Interviewer: The target is a DUF7053 domain-containing protein from Xylariomycetidae, and the binder is a 63-residue minibinder.

Target: MPAETTISTIIPASTSPESVLKALHDHECYIRITCPQLISYKHISGTPNQLNESCLYEVTDKKPIGQTTFKLTLTNRDDGIEANVDGKAPTGALNIISKWVVSGNKLDEVVTIDSNMLMKKMIKGNVEKSHPEQHQGFYAAAAQA

Starting binder: DESEFTDEQKEVVENFIANVKDYPGYNKKLLKKLKKLYKSKKPKSFKIAISIIADYLKKIIFF

Predicted complex (target, then binder):
Amino acid sequence: MPAETTISTIIPASTSPESVLKALHDHECYIRITCPQLISYKHISGTPNQLNESCLYEVTDKKPIGQTTFKLTLTNRDDGIEANVDGKAPTGALNIISKWVVSGNKLDEVVTIDSNMLMKKMIKGNVEKSHPEQHQGFYAAAAQA
Amino acid sequence: DESEFTDEQKEVVENFIANVKDYPGYNKKLLKKLKKLYKSKKPKSFKIAISIIADYLKKIIFF
């Protein structure tokens, strides 16, 4: 059974929902905010500025004991963005789907985790702990645009 | 205690032991310790093994 969690934050009055949506649709912005230890990424396929088109990236991120490379699919939606991460660990495969929606003065992020129970629990806990700061990152990016 | 660990949890430990050599930060001493803890069949030892695996996974899993 996949696990699910939702992160919801309020868009600051100093920015606009439209600017947040623009930041979410900027794939470099998305990758840099969600991967703060980013080493590099490579666009593999798809058209980044096309709504509802899946764009595939290969992302390399620095970790405490080395680096990892994973596949990230980003699909822009009218009201947000959908991210799909496919990865693997010594304990098995994992899939993480993140659906971001700008609605009124709120940014909602729904994260679905499909993996073994150990990784589900670990990933869910980290998302709940660290992703509110990612929301603030998008607000900062939106304010500067 | 031992009856509270599912077949899935045991499989997690077994898969980790079998595959971790292909991942960054592989440590032979850690692997030997995990094998000993798992083979002991003691509930406290199994919880320690799971904790060690969880600590390793936190260092390599994207989230």
């Amino acid at each position: 059974m996949p696990a699910e969690t939702t992160i919801s934050t309020i868009i600051p009055a100093s920015t606009s929902p439209e600017s947040v949506l623009k930041a979410l649709h900027d794939h470099e912005c998305y990758i840099r905010i969600t991967c703060p230890q980013l080493i590099s990424y490579k666009h593999i396929s798809g058209t980044p500025n096309q709504l509802n088109e899946s764009c595939l990236y290969e992302v390399t991120d620095k970790k405490p004991i080395g680096q990892t490379t994973f596949k990230l699919t980003l699909t822009n939606r009218d009201d947000g963005i959908e991210a799909n991460v496919d990865g693997k660990a010594p304990t098995g495969a994992l899939n993480i789907i993140s659906k971001w929606v700008v609605s009124g003065n709120k940014l909602d992020e729904v994260v679905t985790i499909d993996s073994n129970m150990l990784m589900k629990k670990m990933i869910k806990g980290n998302v709940e702990k660290s992703h509110p700061e990612q929301h603030q990152g998008f607000y900062a990016a939106a304010a500067q645009a | 205690d031992e009856s509270e660990f599912t077949d899935e949890q045991k499989e997690v430990v077994e898969n980790f032991i079998a595959n971790v050599k292909d991942y960054p930060g592989y440590n032979k001493k850690l692997l030997k310790k995990l094998k000993k803890l798992y083979k002991s069949k003691k509930p406290k030892s199994f919880k320690i093994a799971i904790s060690i695996i969880a600590d390793y996974l936190k260092k390599i899993i994207f989230f």

What is the site like?

Designer: It is largely nonpolar, spanning target loops around Ile65 and Pro90 and a helix bearing Met117, Leu118, Met119, Met122 and Ile123. Binder helices 1 and 3 and nearby loops face it. All structures and binding outcomes here are computed, not measured.

Interviewer: Binder loop residue Tyr23 touches target Ala89 and Pro90, hydrogen-bonding to Ala89's backbone, while Ile60 in binder helix 3 meets target Ile65 and Pro90. Could Y23I/I60T weaken the interaction?

Designer: Yes, weaker binding is predicted. Ile23 keeps only Pro90, Thr60 keeps only Ile65, and binder Val20 and Ile61 lose contacts too. The smaller side chains probably cover less nonpolar surface.

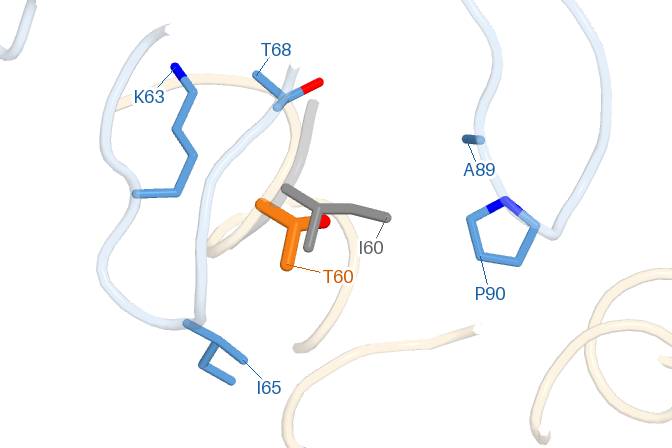
I60T is shown with target Ile65 and Pro90, the old side chain gray, the new orange and target residues blue. Each close-up shows one of several predicted models, with close polar atoms joined by dashes; a bond that most other predictions lack is treated as absent in the text.

Interviewer: In helix 3, binder Lys59 rests against target Pro64 and Ile65, next to Ile60. Where does K59Q/I60W land relative to the start?

Designer: On par, by prediction. Gln59 loses Pro64, while Trp60 keeps Ile65 and trades target Pro90 for Gln67, Thr68 and Ala89. Gains and losses may cancel, and the start remains the working design.

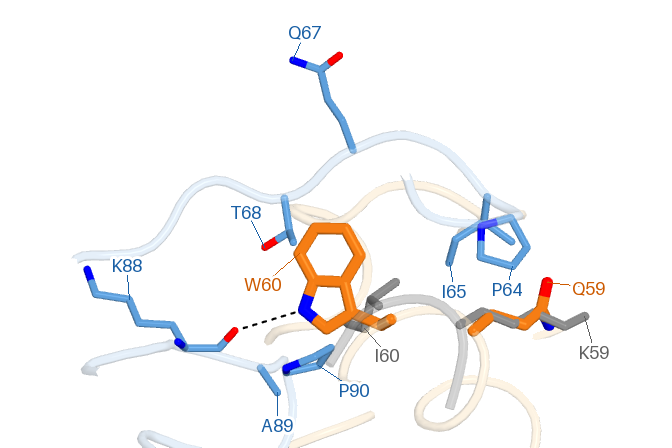
K59Q/I60W is shown with target Pro64, Ile65, Gln67, Thr68 and Ala89.

Interviewer: Binder Tyr56, also in helix 3, touches target Ile65 and Pro90. Would Y56F/K59Q tighten or loosen the grip?

Designer: Neither, in the model. Phe56 retains Pro90 and Gln59 retains Ile65, suggesting that the tyrosine's hydroxyl and the lysine's charge add little here.

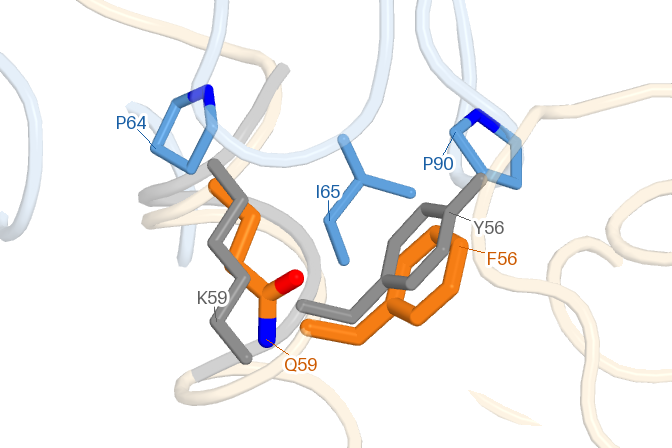
Y56F/K59Q appears beside target Pro64, Ile65 and Pro90.

Interviewer: Binder Val12, in helix 1, meets target Thr91 and Asn116, and Tyr23 has its hydrogen bond to target Ala89. Does V12I/Y23F make it bind better?

Designer: Yes, predicted binding goes up, and this becomes the working design. Ile12's extra carbon brings in target Leu118. Phe23 gives up the hydrogen bond but lies along target Lys88, Ala89 and Pro90. Broader nonpolar packing probably helps, though neither swap can take sole credit.

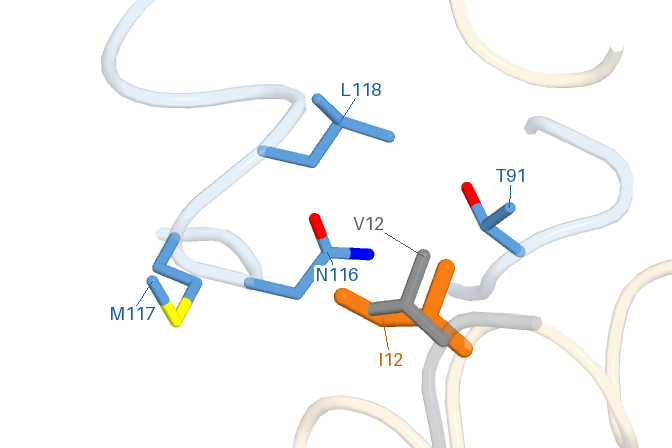
V12I is shown with target Thr91, Asn116 and Leu118.

Interviewer: Binder Asn15, in helix 1, touches target Thr91, and binder loop residue Pro24 touches target Gly66. Is N15S/P24R an improvement?

Designer: No, it's a predicted step backward. Ser15 keeps Thr91 and adds a hydrogen bond to target Pro90's backbone, but Arg24 only grazes target Ile65. Losing proline's rigidity may cost more than that bond returns.

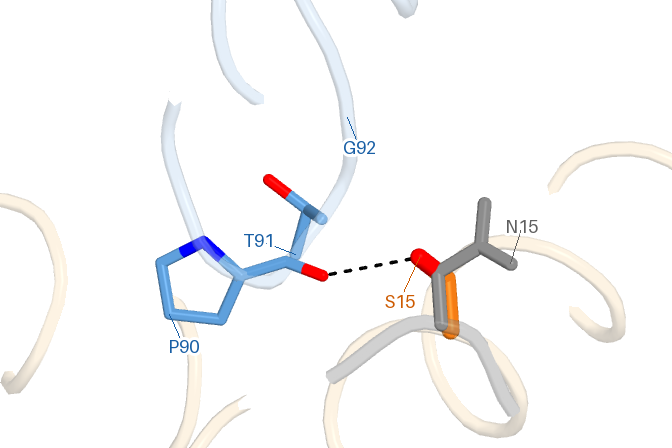
N15S appears beside target Pro90, Thr91 and Gly92.

Interviewer: Binder Glu8, in helix 1, lies against target Met117 and hydrogen-bonds to its backbone. Binder Ile53, in helix 3, just brushes target Thr91 and Leu118. Could E8D/I53R weaken the interaction?

Designer: Yes, the predicted loss is large. The binder cannot be placed reliably, so its new contacts are unknown. Aspartate may be too short for the hydrogen bond, or arginine may force bulk and charge against a nonpolar patch.

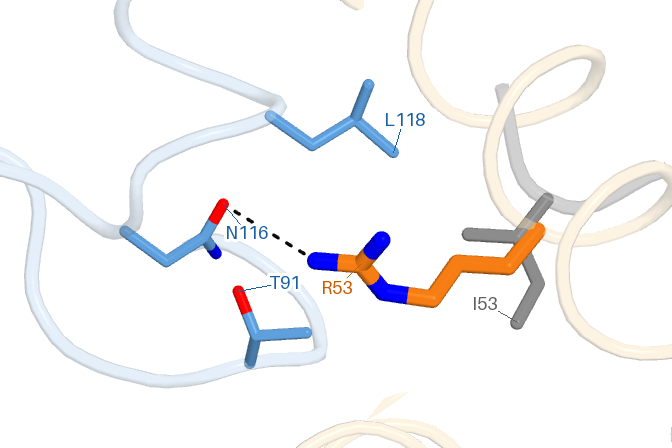
I53R is shown with target Thr91, Asn116 and Leu118.

Interviewer: Binder Pro24 sits on target Gly66, and binder Lys59 on target Pro64 and Ile65. Where does P24I/K59R land relative to the working design?

Designer: Below it, in the predictions. Ile24 spreads across target Ile65, Gly66, Gln67 and Thr68, but Arg59 loses Pro64, and binder Phe63 loses a backbone hydrogen bond to target Asn126. The added contact may not repay a change in loop shape.

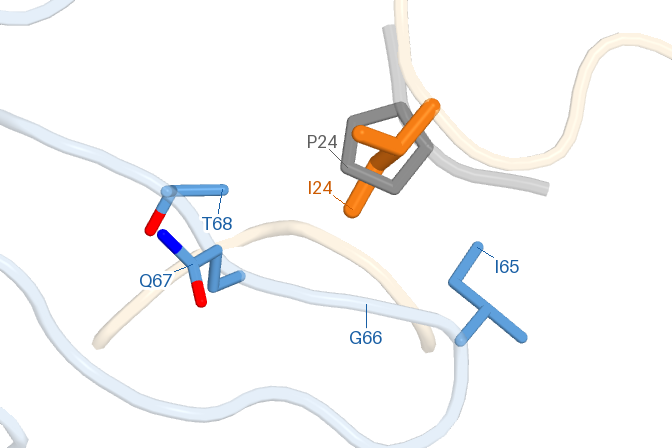
P24I appears with target Ile65, Gly66, Gln67 and Thr68.

Interviewer: Binder Ile60 now only skims target Lys63 and Thr68, while binder Tyr56 meets target Ile65 and Pro90. Would Y56F/I60F tighten or loosen the grip?

Designer: It is expected to loosen it. Phe56 keeps both partners, and Phe60 reaches target Ile65, Thr68 and Pro90. These contacts don't explain the decline.

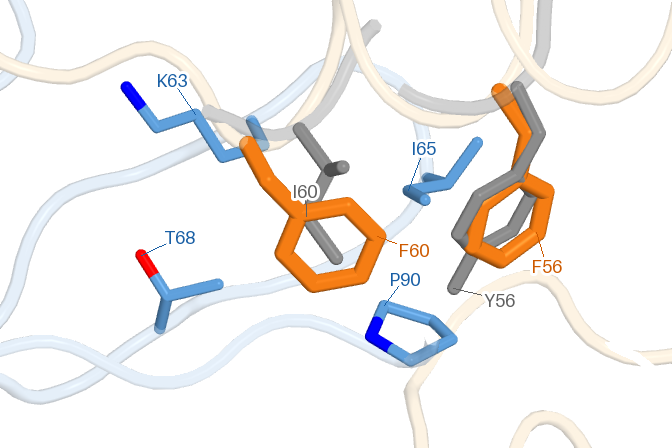
Y56F/I60F is shown with target Lys63, Ile65, Thr68 and Pro90.

Interviewer: Binder Val20, in helix 1, touches target Pro90, and binder Ile61, in helix 3, touches target Met119 and Ile123. Does V20L/I61L improve binding?

Designer: Yes, modelled binding rises, and both swaps join the working design. Leu20 hardly reaches Pro90, Leu61 keeps both partners, and binder Leu57 gains Met119, although Phe63 loses its backbone hydrogen bond. Leucine's shape may suit the target helix better, but the swaps' effects can't be separated.

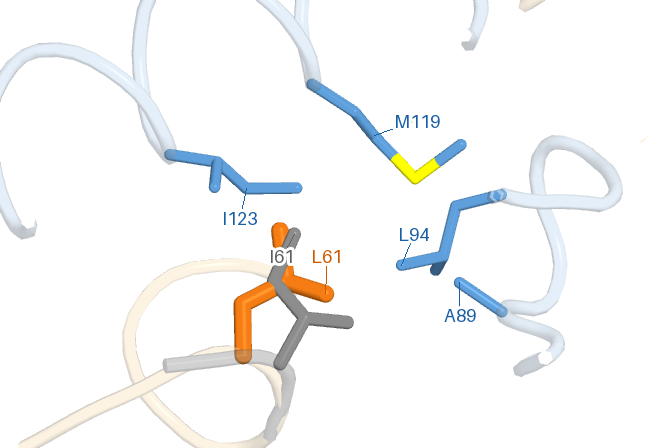
I61L appears among target Ala89, Leu94, Met119 and Ile123.

Interviewer: Binder Phe23 covers target Lys88, Ala89 and Pro90, and Phe62, in the binder's tail, meets target Met122 and Asn126. Is F23Y/F62M an improvement?

Designer: No, it's predicted to be on par, so neither is kept. Tyr23 covers the same residues, suggesting that the ring matters more than the hydroxyl. Met62 shifts to target Pro64, its backbone hydrogen-bonding to target Lys63.

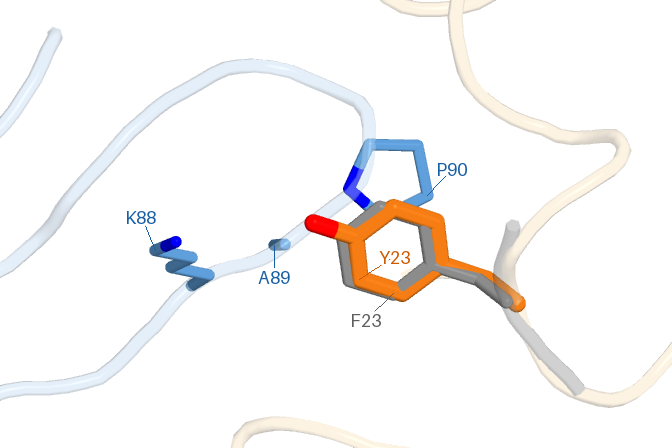
F23Y is shown with target Lys88, Ala89 and Pro90.

Interviewer: Starting from those same phenylalanines and contacts, could F23L/F62M weaken the interaction?

Designer: Yes, predicted binding falls sharply. Met62 again bonds to target Lys63, but Leu23 holds only target Pro90. Since F62M is tolerated alongside tyrosine, the missing aromatic ring at 23 is the likely cause: a flat face can span this target stretch better than leucine can.

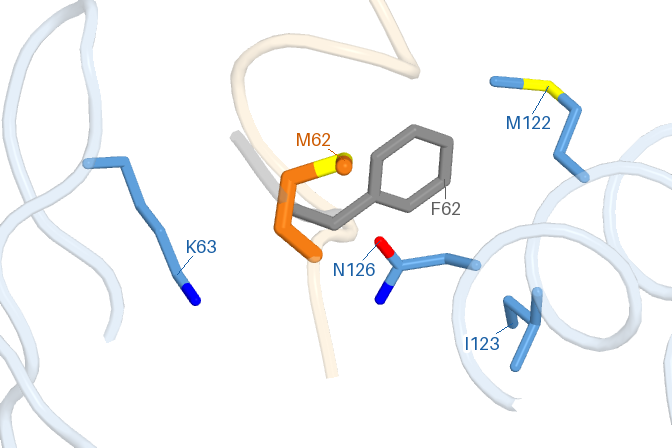
F62M appears with target Lys63, Met122, Ile123 and Asn126.

Interviewer: F23V/F62L also replaces the binder rings lying against target Pro90 and Met122. Where does it land?

Designer: Far below the working design, as computed. Val23 touches only Pro90, while Leu62 moves to target Pro64 and makes a backbone hydrogen bond to target Lys63. This again points to the ring at 23.

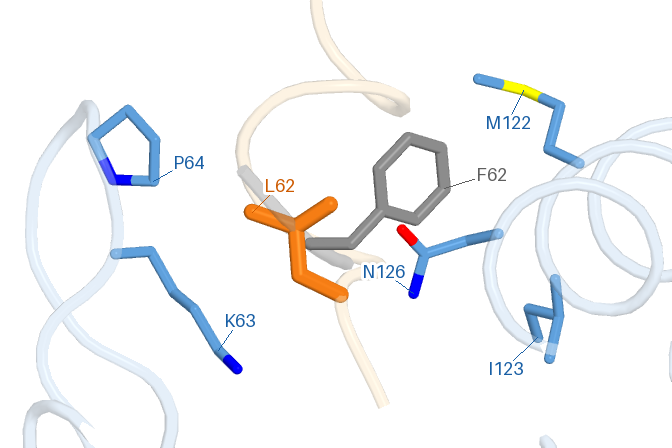
F62L is shown with target Lys63, Pro64, Met122 and Asn126.

Interviewer: Binder Leu57, in helix 3, nestles against target Leu118, Met119 and Met122, and Phe23 still spans target Lys88 to Pro90. Would F23L/L57M tighten or loosen the grip?

Designer: Loosen it greatly, the model says. Met57 gains target Pro90 and Thr91 but leaves Leu118, and Leu23 keeps only Pro90. The lost ring could explain the drop, so methionine's own effect is unclear.

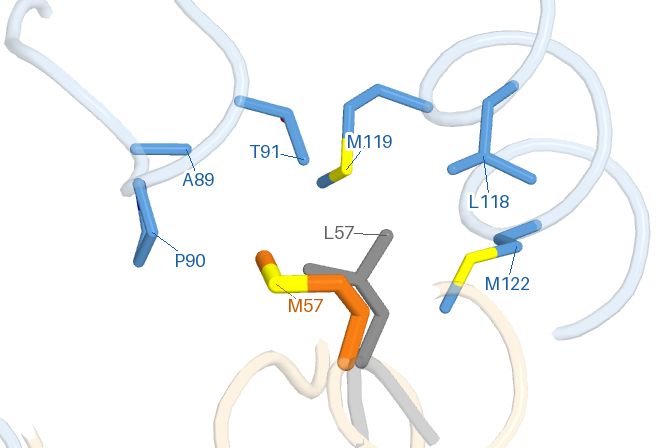
L57M appears among target Pro90, Thr91, Leu118, Met119 and Met122.

Interviewer: Binder Asn19, in helix 1, touches target Pro90 and hydrogen-bonds to its backbone, while Pro24 now rests on target Ile65. Is N19W/P24I an improvement?

Designer: No, it's a large predicted step backward. Trp19 touches Pro90 without the bond, and Ile24 has no lasting contact. Binder Phe23 leaves its usual partners for Ile65, so the swaps may act by dislodging that ring.

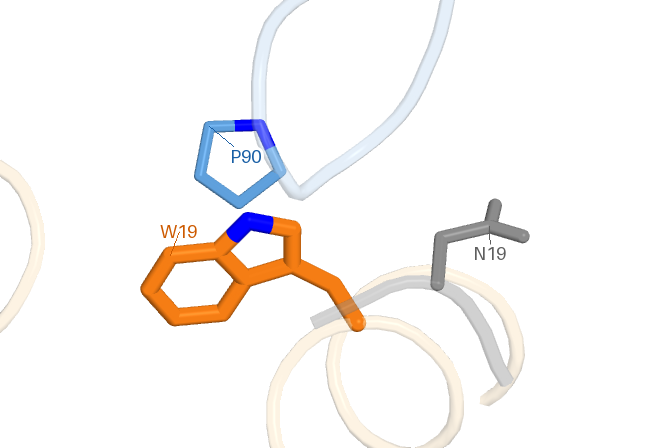
N19W is shown beside target Pro90.

Interviewer: Binder Ala54, in helix 3, touches target Met122, and Pro24 has its contact with target Ile65. Could P24H/A54F weaken the interaction?

Designer: Yes, weakening is expected. His24 moves to target Gly66 and Gln67, and Phe54 adds target Leu118, while binder Phe62 loses Met122. The new phenylalanine may displace Phe62, or the loop may need proline's stiffness.

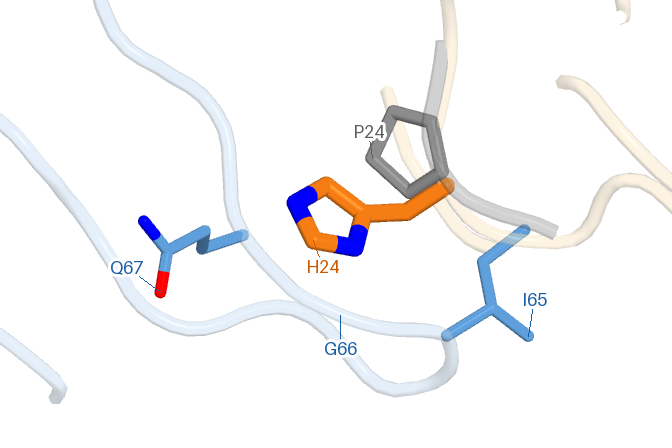
P24H appears with target Ile65, Gly66 and Gln67.

Interviewer: Binder Glu8 bonds to target Met117, and binder Leu61 meets target Met119 and Ile123. Where does E8A/L61F land?

Designer: Below the working design, by prediction. Phe61 keeps both partners, adding target Leu94 and a backbone hydrogen bond to target Lys63, but Ala8 makes no stable contact. Losing glutamate's hydrogen bond is a plausible cause, though the larger ring may contribute.

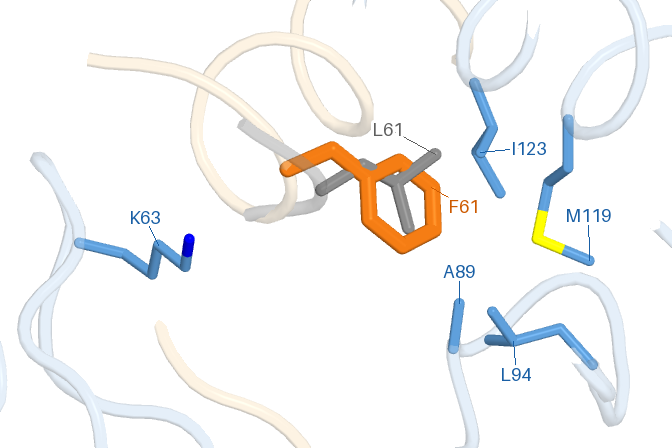
L61F is shown among target Lys63, Leu94, Met119 and Ile123.

Interviewer: Neither binder Gln9, in helix 1, nor binder Lys47, in helix 3, touches the target consistently. Does Q9E/K47S make it bind better?

Designer: Yes, computed binding goes up, and both are kept. Glu9 now meets target Met117, while Ser47 stays off the interface. Binder Ile60 trades target Ile65 for Thr68, Leu61 gains a backbone hydrogen bond to target Lys63, and Phe62 adds target Ile123. A negative charge may suit the start of the target helix, but neither swap is tested alone.

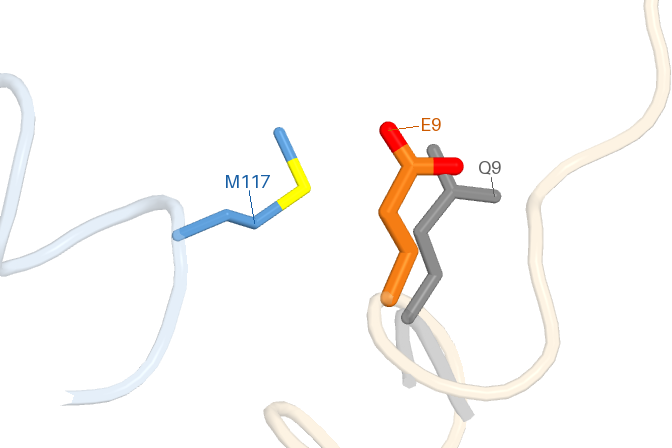
Q9E appears beside target Met117.

Interviewer: Which design is best overall?

Designer: The one carrying Q9E/V12I/V20L/Y23F/K47S/I61L. It is predicted to bind far better than the start, with a confidently modelled interface.

Final binder: DESEFTDEEKEIVENFIANLKDFPGYNKKLLKKLKKLYKSKKPKSFSIAISIIADYLKKILFF

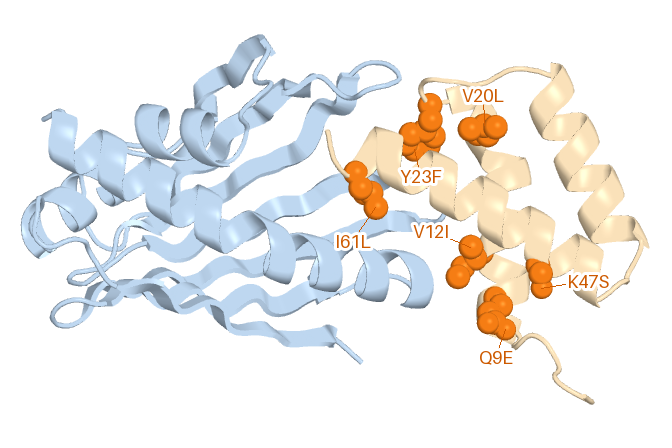
The final complex shows the target in pale blue and the binder in pale orange, with side chains changed from the start as orange spheres.

Interviewer: What does this target want from a binder?

Designer: The predictions most clearly favor phenylalanine or tyrosine at binder position 23, lying across target Lys88, Ala89 and Pro90. Binder Phe16 and Tyr56 also cover Pro90, while binder Asn19 and Glu8 hydrogen-bond to the target backbone. Against the target helix, they favor nonpolar binder residues Ile12, Leu57 and Leu61, with Glu9 at the edge. Binder position 62 appears to accept phenylalanine or methionine.

They disfavor aliphatic residues at 23. Designs replacing binder Glu8, Asn19 or Pro24 also fare worse, though always with a second swap involved. Bulk added merely to touch more of the target brings no reliable predicted gain.